# Designing a nanobody against a Bdelloidea SGNH hydrolase-type esterase domain-containing protein

Target sequence: MSVVLPWTKIYAVPYVDFISVGNKIPYEAESHKILEAINNAVRNAAAEAKIGFIDSVIPAFLGHEMYSADPYADGLDNLKNVFHPNQKGYEMIGKVVAAYIKLH

Starting nanobody, numbered sequentially along the chain: QVQLVETGGGLVQPGGSLRLSCAASGFTPFILLMGWARQVPGKGLEWVSYILFDGNINYQDSVKGRFTISRDNAKSTVYLQMNSLKPEDTAVYYCATLSILSIGLSNPFSWGQGTQVTVSS

Here is the predicted structure of the unmutated complex.
Amino acid sequence: MSVVLPWTKIYAVPYVDFISVGNKIPYEAESHKILEAINNAVRNAAAEAKIGFIDSVIPAFLGHEMYSADPYADGLDNLKNVFHPNQKGYEMIGKVVAAYIKLH
Amino acid sequence: QVQLVETGGGLVQPGGSLRLSCAASGFTPFILLMGWARQVPGKGLEWVSYILFDGNINYQDSVKGRFTISRDNAKSTVYLQMNSLKPEDTAVYYCATLSILSIGLSNPFSWGQGTQVTVSS
């Protein structure tokens, strides 16, 4: 049985939508909609549980999608890390999460 | 619920040929990559060849000119024609697929159970 201690704060981190824009791969629009639906479900569950949802992670990746000029995530060009943040992406997530926790 | 079934492995003499097949069954939506990796004894898993959604093909340097990958989209099947086989090609060969729906998963590839290829005199 898991026990949540009264001093412990729990946060939800959204699924980052780093899917490319501009029809670089098939199914981009479908994938954006699926990720949006997942994040809406997580946001609603977090609100019901009174857990902070770190929404600000999502806009931090705008303009830094895979295959962009300065990507924060890897696509088919790096199969070892395909569909995951790269080092810049993880650093940005860390900064946004740390800033959120400091204020909440 | 995707199942990947490899066939066509076996024992062959150096210089021989084998053709591997991988049929995808079940729900196979939005495939971006189909291909082959192998587990060579004493080494880790390495990519051999794959076909991307746009038809671009990649080969490991050691198999270029000897192996040819192809696919039949109507059958959801990928093939690996292996010619001029060498003892160093001895490995378990795994079929792999990547779906855009695997985004957010820690392991985005789907793998078959593998088929043994043994190249020996």
């Amino acid at each position: 049985m898991s026990v949540v201690l009264p001093w412990t704060k729990i946060y939800a981190v959204p699924y980052v939508d780093f899917i490319s824009v501009g029809n670089k791969i098939p199914y981009e629009a479908e994938s954006h909609k699926i990720l949006e639906a997942i994040n809406n479900a997580v946001r609603n569950a977090a609100a019901e549980a009174k857990i902070g949802f770190i929404d600000s992670v999502i806009p931090a990746f705008l303009g830094h999608e895979m295959y962009s000029a300065d990507p924060y995530a890897d696509g088919l060009d790096n199969l070892k890390n395909v569909f995951h943040p790269n080092q810049k992406g993880y650093e940005m997530i860390g900064k946004v999460v740390a800033a959120y926790i400091k204020l909440h | 619920q995707v199942q990947l079934v490899e066939t066509g492995g076996g024992l062959v003499q150096p210089g021989g040929s084998l053709r591997l097949s991988c049929a995808a069954s079940g729900f196979t939506p939005f495939i971006l990559l189909m291909g082959w990796a192998r587990q060579v004894p004493g080494k880790g898993l390495e990519w051999v060849s794959y076909i991307l959604f746009d038809g671009n093909i990649n080969y490991q340097d050691s198999v270029k000119g000897r192996f040819t990958i192809s696919r039949d989209n109507a059958k959801s099947t990928v093939y690996l024609q292996m010619n001029s086989l060498k003892p160093e090609d001895t490995a378990v060969y795994y079929c792999a697929t990547l779906s855009i729906l695997s985004i957010g998963l820690s392991n985005p590839f789907s793998w078959g159970q593998g088929t043994q290829v043994t190249v020996s005199s």

All structures and binding outcomes here are computed predictions, and none has been tested by experiment.

## CDR2 and the target loop around P26

What does F53S+F109I do to the starting nanobody? Predicted affinity increases, and this candidate becomes the template for further mutations. In CDR2, F53 lay against target I25, P26 and L76; serine meets Y27 instead, while binder L52 and D54 take over contact with P26. In CDR3, I109 covers target L79 and V82 as phenylalanine did. Neither mutation can be credited alone.

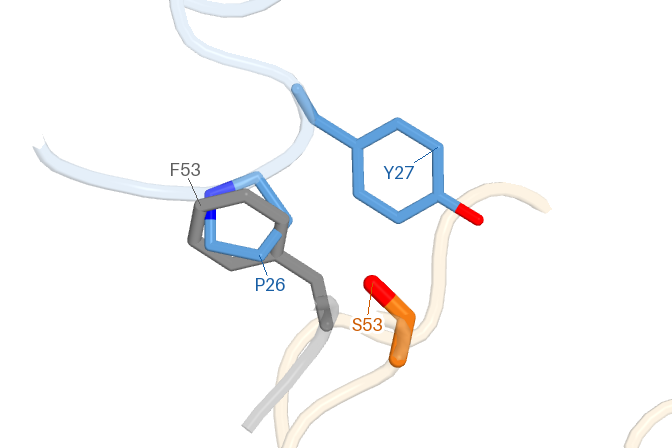
F53S near target P26 and Y27, with the old binder laid onto the new pose, the old side chain gray, the new one orange and target residues blue. Here and below, any dashes link polar atoms that lie close in one sampled model; some don't hold up in repeat predictions, and the text doesn't count them.

How does D54Y+S99Y+S106T compare with that template? It ranks far lower. Binder D54 rested on target P26, while S99 and S106 grazed F83 and H84. The candidate cannot be placed reliably on the target, so crowding by the larger side chains is only a guess.

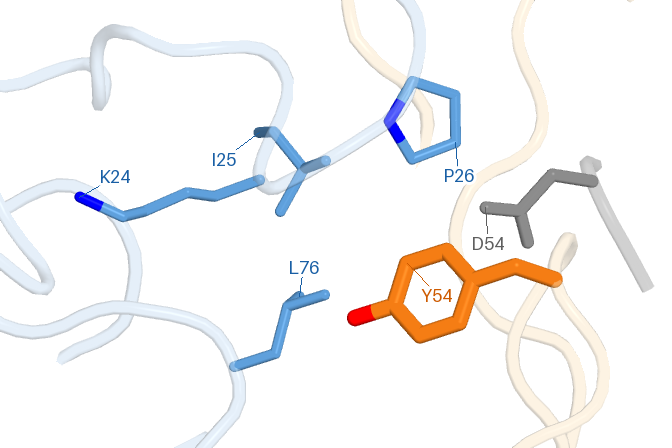
D54Y with target K24, I25, P26 and L76.

## Along target Y27 and the neighboring helix

Does F30Y+I31Y+P108A help? Predicted affinity decreases. The CDR1 tyrosines meet target Y27 much as their predecessors did, but A108 in CDR3 gives up proline's contact with target H84. Losing that rigid ring may contribute.

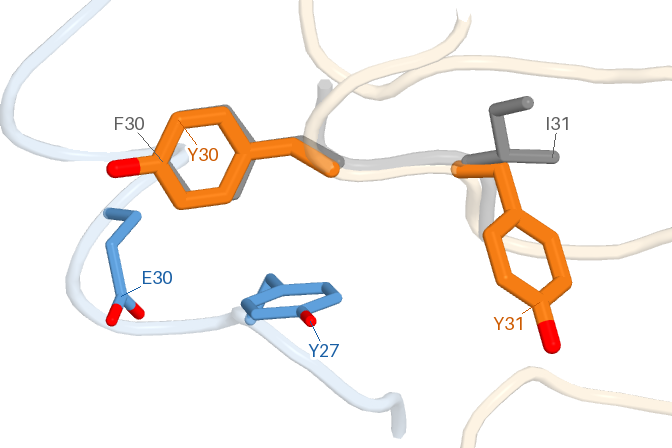
F30Y and I31Y with target Y27 and E30.

What about L33Y+I100M+L101Y? This candidate is predicted to bind much worse. Y33 keeps target L79, and M100 keeps Y27, E30 and I34. Y101, however, loses leucine's contact with I34 on the target helix, and binder Y50 leaves L79. These losses may not explain so large a drop.

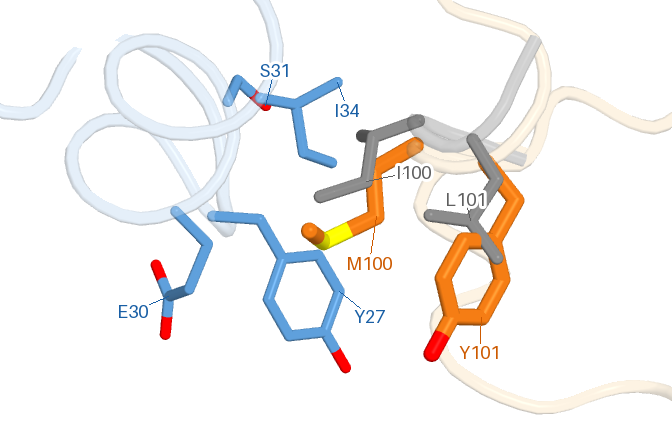
I100M and L101Y with target Y27, E30, S31 and I34.

How does S53Y+D54N+L105R fare? It scores below the template. Y53 lies across target I25, P26 and L76 and hydrogen-bonds to the K24 backbone, but binder L52 and N54 no longer hold P26. In CDR3, the backbone hydrogen bond to target H84 passes from position 105 to S106. Contacts are traded, with no clear culprit.

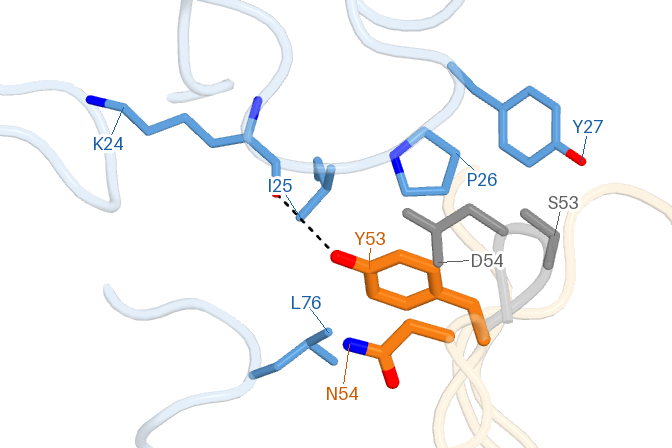
S53Y and D54N with target K24, I25, P26, Y27 and L76.

Is S99A+I100L an improvement? Predicted affinity is lower. L100 keeps isoleucine's partners and adds target S31, while A99 loses a faint touch on F83. Elsewhere, binder L98 leaves target V82, and L33 and Y50 slide from L79 to L76. Even conservative mutations can apparently reseat distant residues.

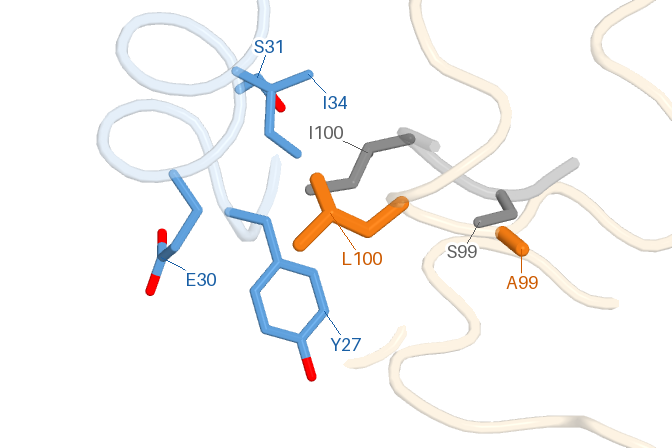
I100L and S99A with target Y27, E30, S31 and I34.

What happens with S53V+G104W? The candidate ranks lower. W104 spreads over target F18, I19, I34, L35 and I38 and hydrogen-bonds to S31, but glycine's backbone hydrogen bond to Y15 disappears. V53 replaces binder L52 and D54 on target P26. More hydrophobic contact does not guarantee a better prediction.

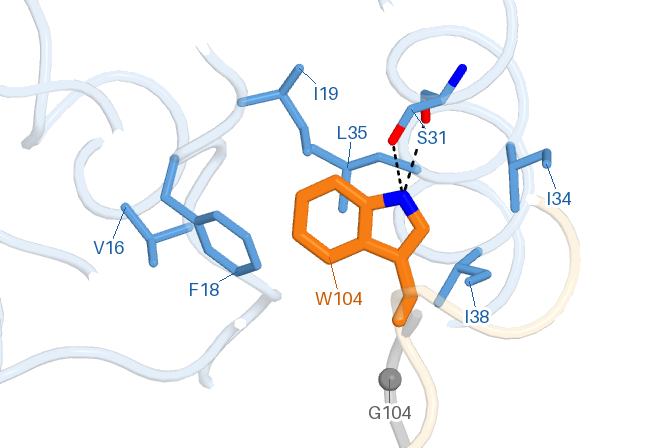
G104W with target V16, F18, I19, S31, I34, L35 and I38.

## Around target L79 and F83

Where does Y50T+S53T land? Predicted affinity falls. Binder Y50 leaned on target L79, which the short threonine hardly reaches, and T53 only skims P26 and Y27. Both nonpolar patches seem less well covered.

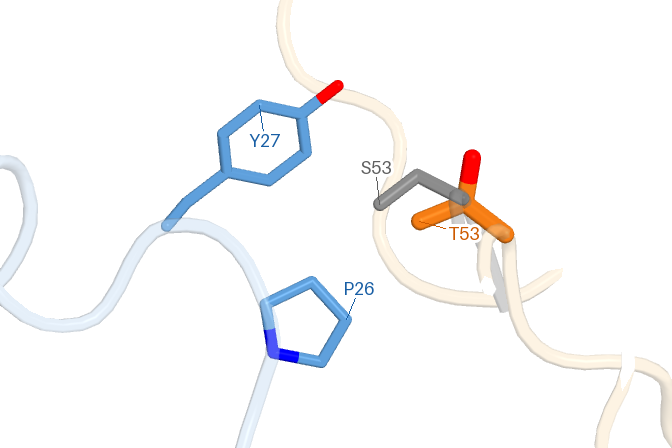
S53T with target P26 and Y27.

And Y50L+I109L? It scores far below the template. L50 still meets target L79, but L109 loses V82 and only brushes L79. Leucine and isoleucine are equally large but branch differently, so shape may matter here, although the missing Y50 ring could also be responsible.

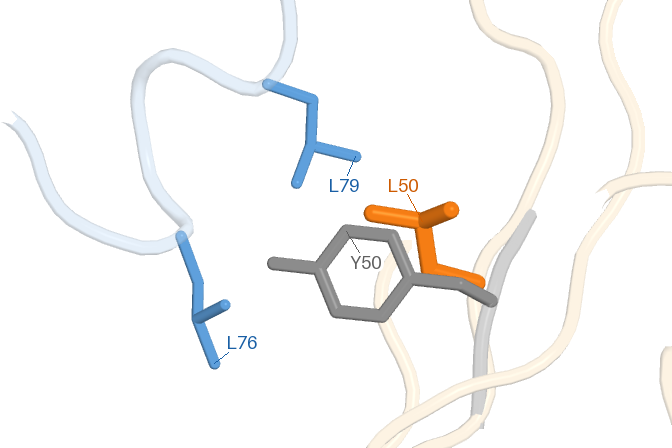
Y50L with target L76 and L79.

What comes of I103Y+G104L+P108L in CDR3? It is predicted to bind worse. Binder I103 sat among target S31, I34 and F83; tyrosine turns toward V82, F83 and H84, hydrogen-bonding to H84 and the V82 backbone. L104 takes over the helix but loses the bond to target Y15, and L108 leaves H84. The whole pose moves, obscuring individual effects.

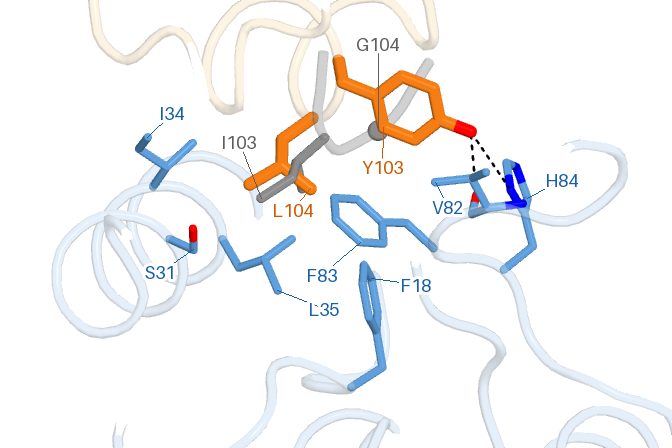
I103Y and G104L with target F18, S31, I34, L35, V82, F83 and H84.

## CDR1 and its target partners

How does F30W+L32H+L101H perform? Predicted affinity drops sharply. W30 stays on target Y27, and H101 loses I34. Where binder L32 rested on target P26, histidine hydrogen-bonds to that residue's backbone and touches Y27 and F83. Burying a polar ring among these largely nonpolar groups may cost more than the bond returns.

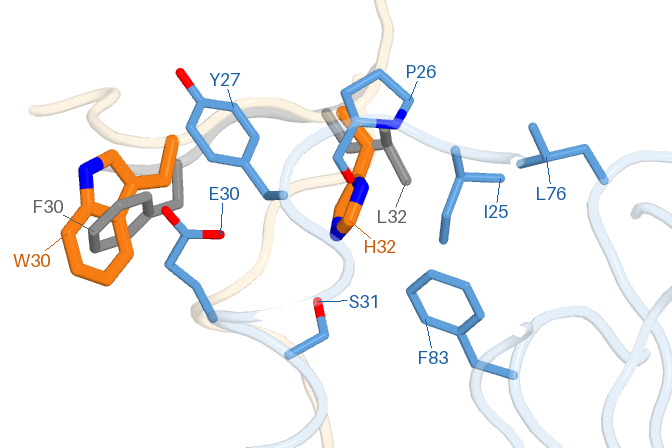
L32H and F30W with target I25, P26, Y27, E30, S31, L76 and F83.

What does F30G+S53Y bring? It ranks far lower. Y53 again reaches the target's K24 backbone, I25, P26 and L76, replacing contacts from binder L52 and D54. Glycine leaves almost nothing against target Y27, plausibly explaining a steeper fall than in the earlier Y53 candidate.

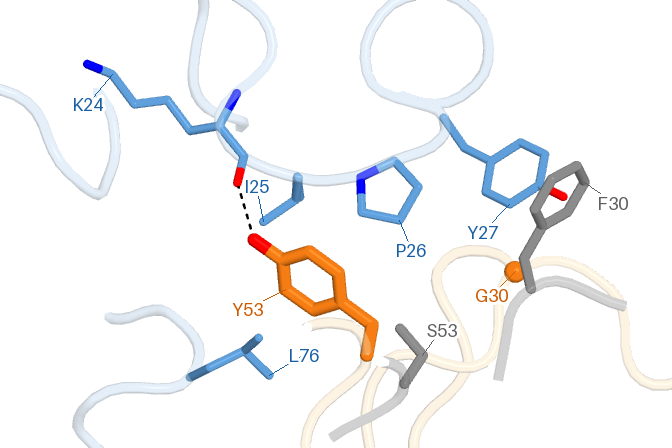
S53Y and F30G with target K24, I25, P26, Y27 and L76, the old binder laid onto the new pose.

How about F30V+I103V? Predicted affinity is much lower. V30 still touches target Y27, while V103 keeps F83 but exchanges S31 and I34 for L35. Both side chains shrink, and they may be too short to fill their sites.

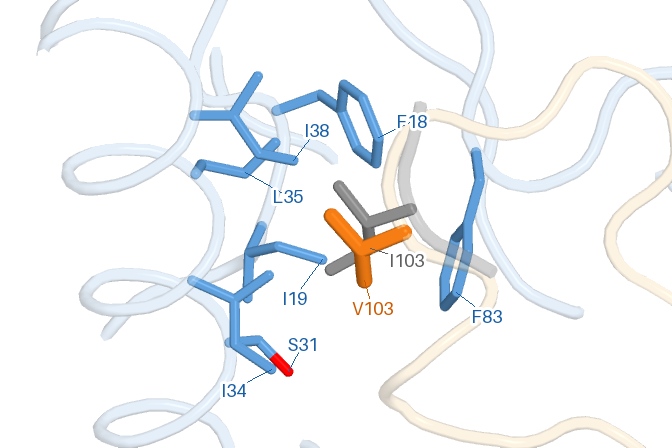
I103V with target F18, I19, S31, I34, L35, I38 and F83.

What is the effect of F30L+L101G+G104H? Predicted affinity is about unchanged, and the template stays. L30 holds target Y27, G101 loses I34, and H104 trades the Y15 hydrogen bond for contact with I38. Binder L33 and Y50 also leave target L79 as framework L45 arrives there. The lost contacts therefore look dispensable or replaceable, which cautions against blaming them for other declines.

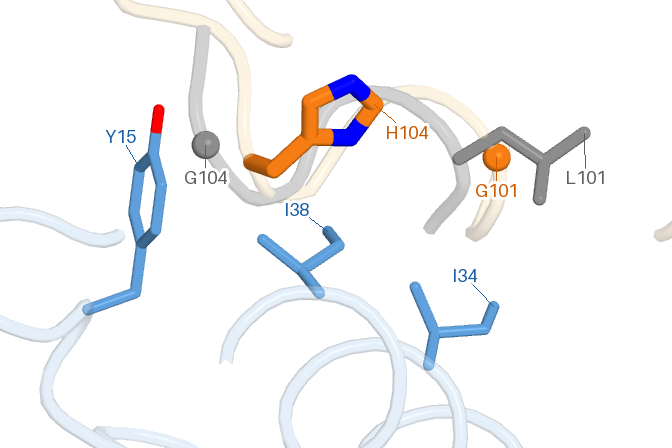
G104H and L101G with target Y15, I34 and I38.

Does L32Y+Y50I change the ranking? It falls far below the template. Y32 keeps target P26, adds Y27 and F83, and hydrogen-bonds to S31. Meanwhile binder L52 and D54 lose P26 and I100 loses Y27, perhaps displaced by the ring. I50 has only a glancing contact with target L79.

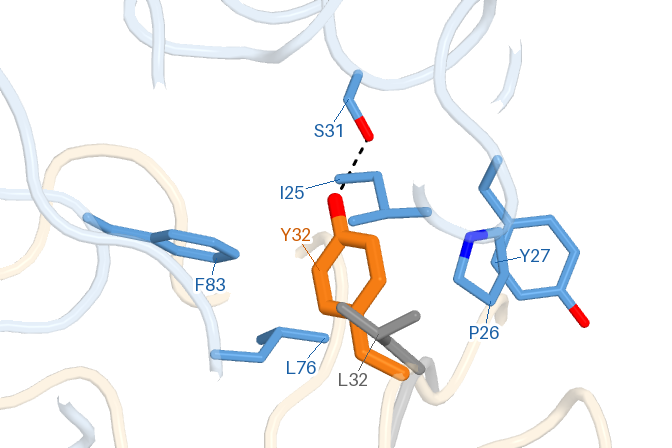
L32Y with target I25, P26, Y27, S31, L76 and F83.

## The target's hydrophobic loops and their rim

What follows from L33P+I109F? The candidate is predicted to bind far worse. F109 adds target L76 to L79 and V82, but P33 moves from L79 to I25 and P26 as the binder settles differently. Proline restricts the backbone and may distort CDR1, so this is no clean test of position 109.

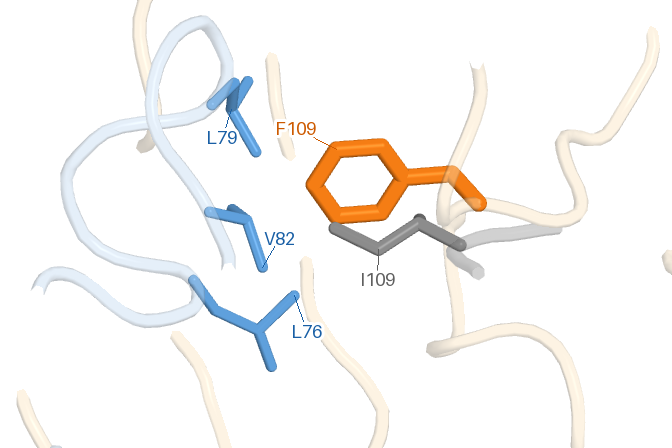
I109F with target L76, L79 and V82, the old binder laid onto the new pose.

How does Y50L+P108K score? Predicted affinity decreases greatly. L50 touches target L76 and L79, but flexible K108 merely skirts Y15, F83 and H84, where proline sat against H84. The binder repositions, and its L98 loses target V82. Every candidate lacking Y50 has declined, suggesting a role for the ring, though always alongside another mutation.

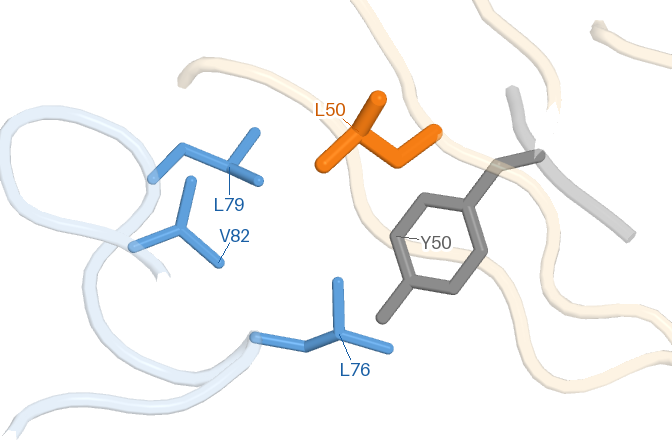
Y50L with target L76, L79 and V82.

What does L32M+L98I+I109W do? It ranks much lower. M32 moves from target P26 to F83, while I98 keeps V82 and F83, and W109 keeps L79 and V82. With so much preserved, the contacts do not account for the size of the loss.

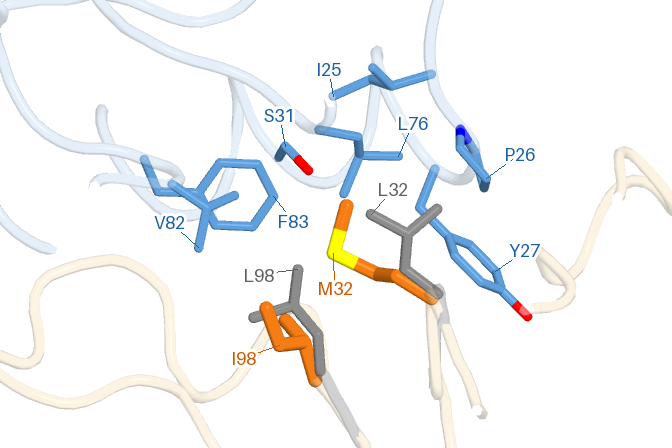
L32M and L98I with target I25, P26, Y27, S31, L76, V82 and F83.

Where does S53F+S102G+L105R stand? Predicted affinity is higher, and this candidate becomes the template. The restored F53 covers target I25, P26 and L76, replacing contacts from binder L52 and D54. G102 grazes target F83, which serine did not, and R105 loses the backbone hydrogen bond to H84. Binder L32 gains target Y27, and I103 gains F18 and L35. Glycine's flexibility may help CDR3 settle, but no mutation is isolated, and L105R also appeared in a lower-ranked candidate.

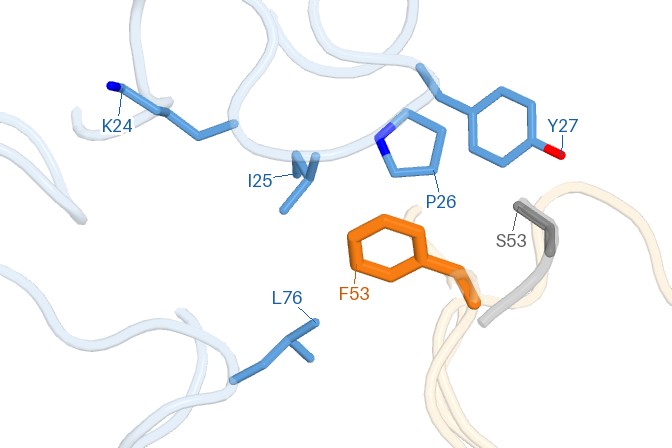
S53F with target K24, I25, P26, Y27 and L76.

## The whole interface

That candidate is the best overall. It differs from the start by S102G+L105R+F109I and ranks far above it, although its predicted interface is only moderately confident.

Final nanobody: QVQLVETGGGLVQPGGSLRLSCAASGFTPFILLMGWARQVPGKGLEWVSYILFDGNINYQDSVKGRFTISRDNAKSTVYLQMNSLKPEDTAVYYCATLSILGIGRSNPISWGQGTQVTVSS

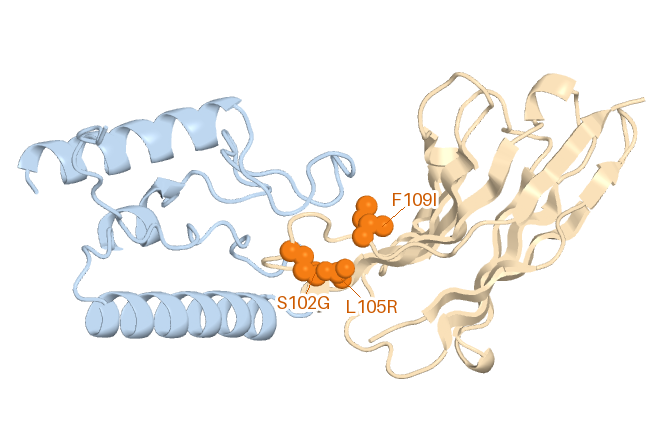
The final complex, with the target pale blue, the binder pale orange and side chains that differ from the start as orange spheres.

The predictions favor a mostly hydrophobic binder surface with closely fitted side chains. The target loop from I25 to Y27, together with L76, is covered by binder F30, L32 and F53. Position 30 appears to suit phenylalanine or leucine, and position 32 leucine. Position 53 can take serine or phenylalanine, depending on the accompanying mutations.

Binder L33, W47 and aromatic Y50 cover target L79. Aliphatic L98 and I109 and rigid P108 share the stretch from V82 to H84. Isoleucines at binder positions 100 and 103 meet the target helix, with I103 also reaching F18 and F83. Nearby, the best design has glycines at 102 and 104, the latter hydrogen-bonding to target Y15.

The predictions argue against very small residues at binder position 30, polar rings at 32, replacing Y50 or P108, and large hydrophobes at 104. Since mutations always came in groups, these preferences remain inferences. Extra contacts and hydrogen bonds often accompanied lower predicted affinity, so judge each by what it displaces.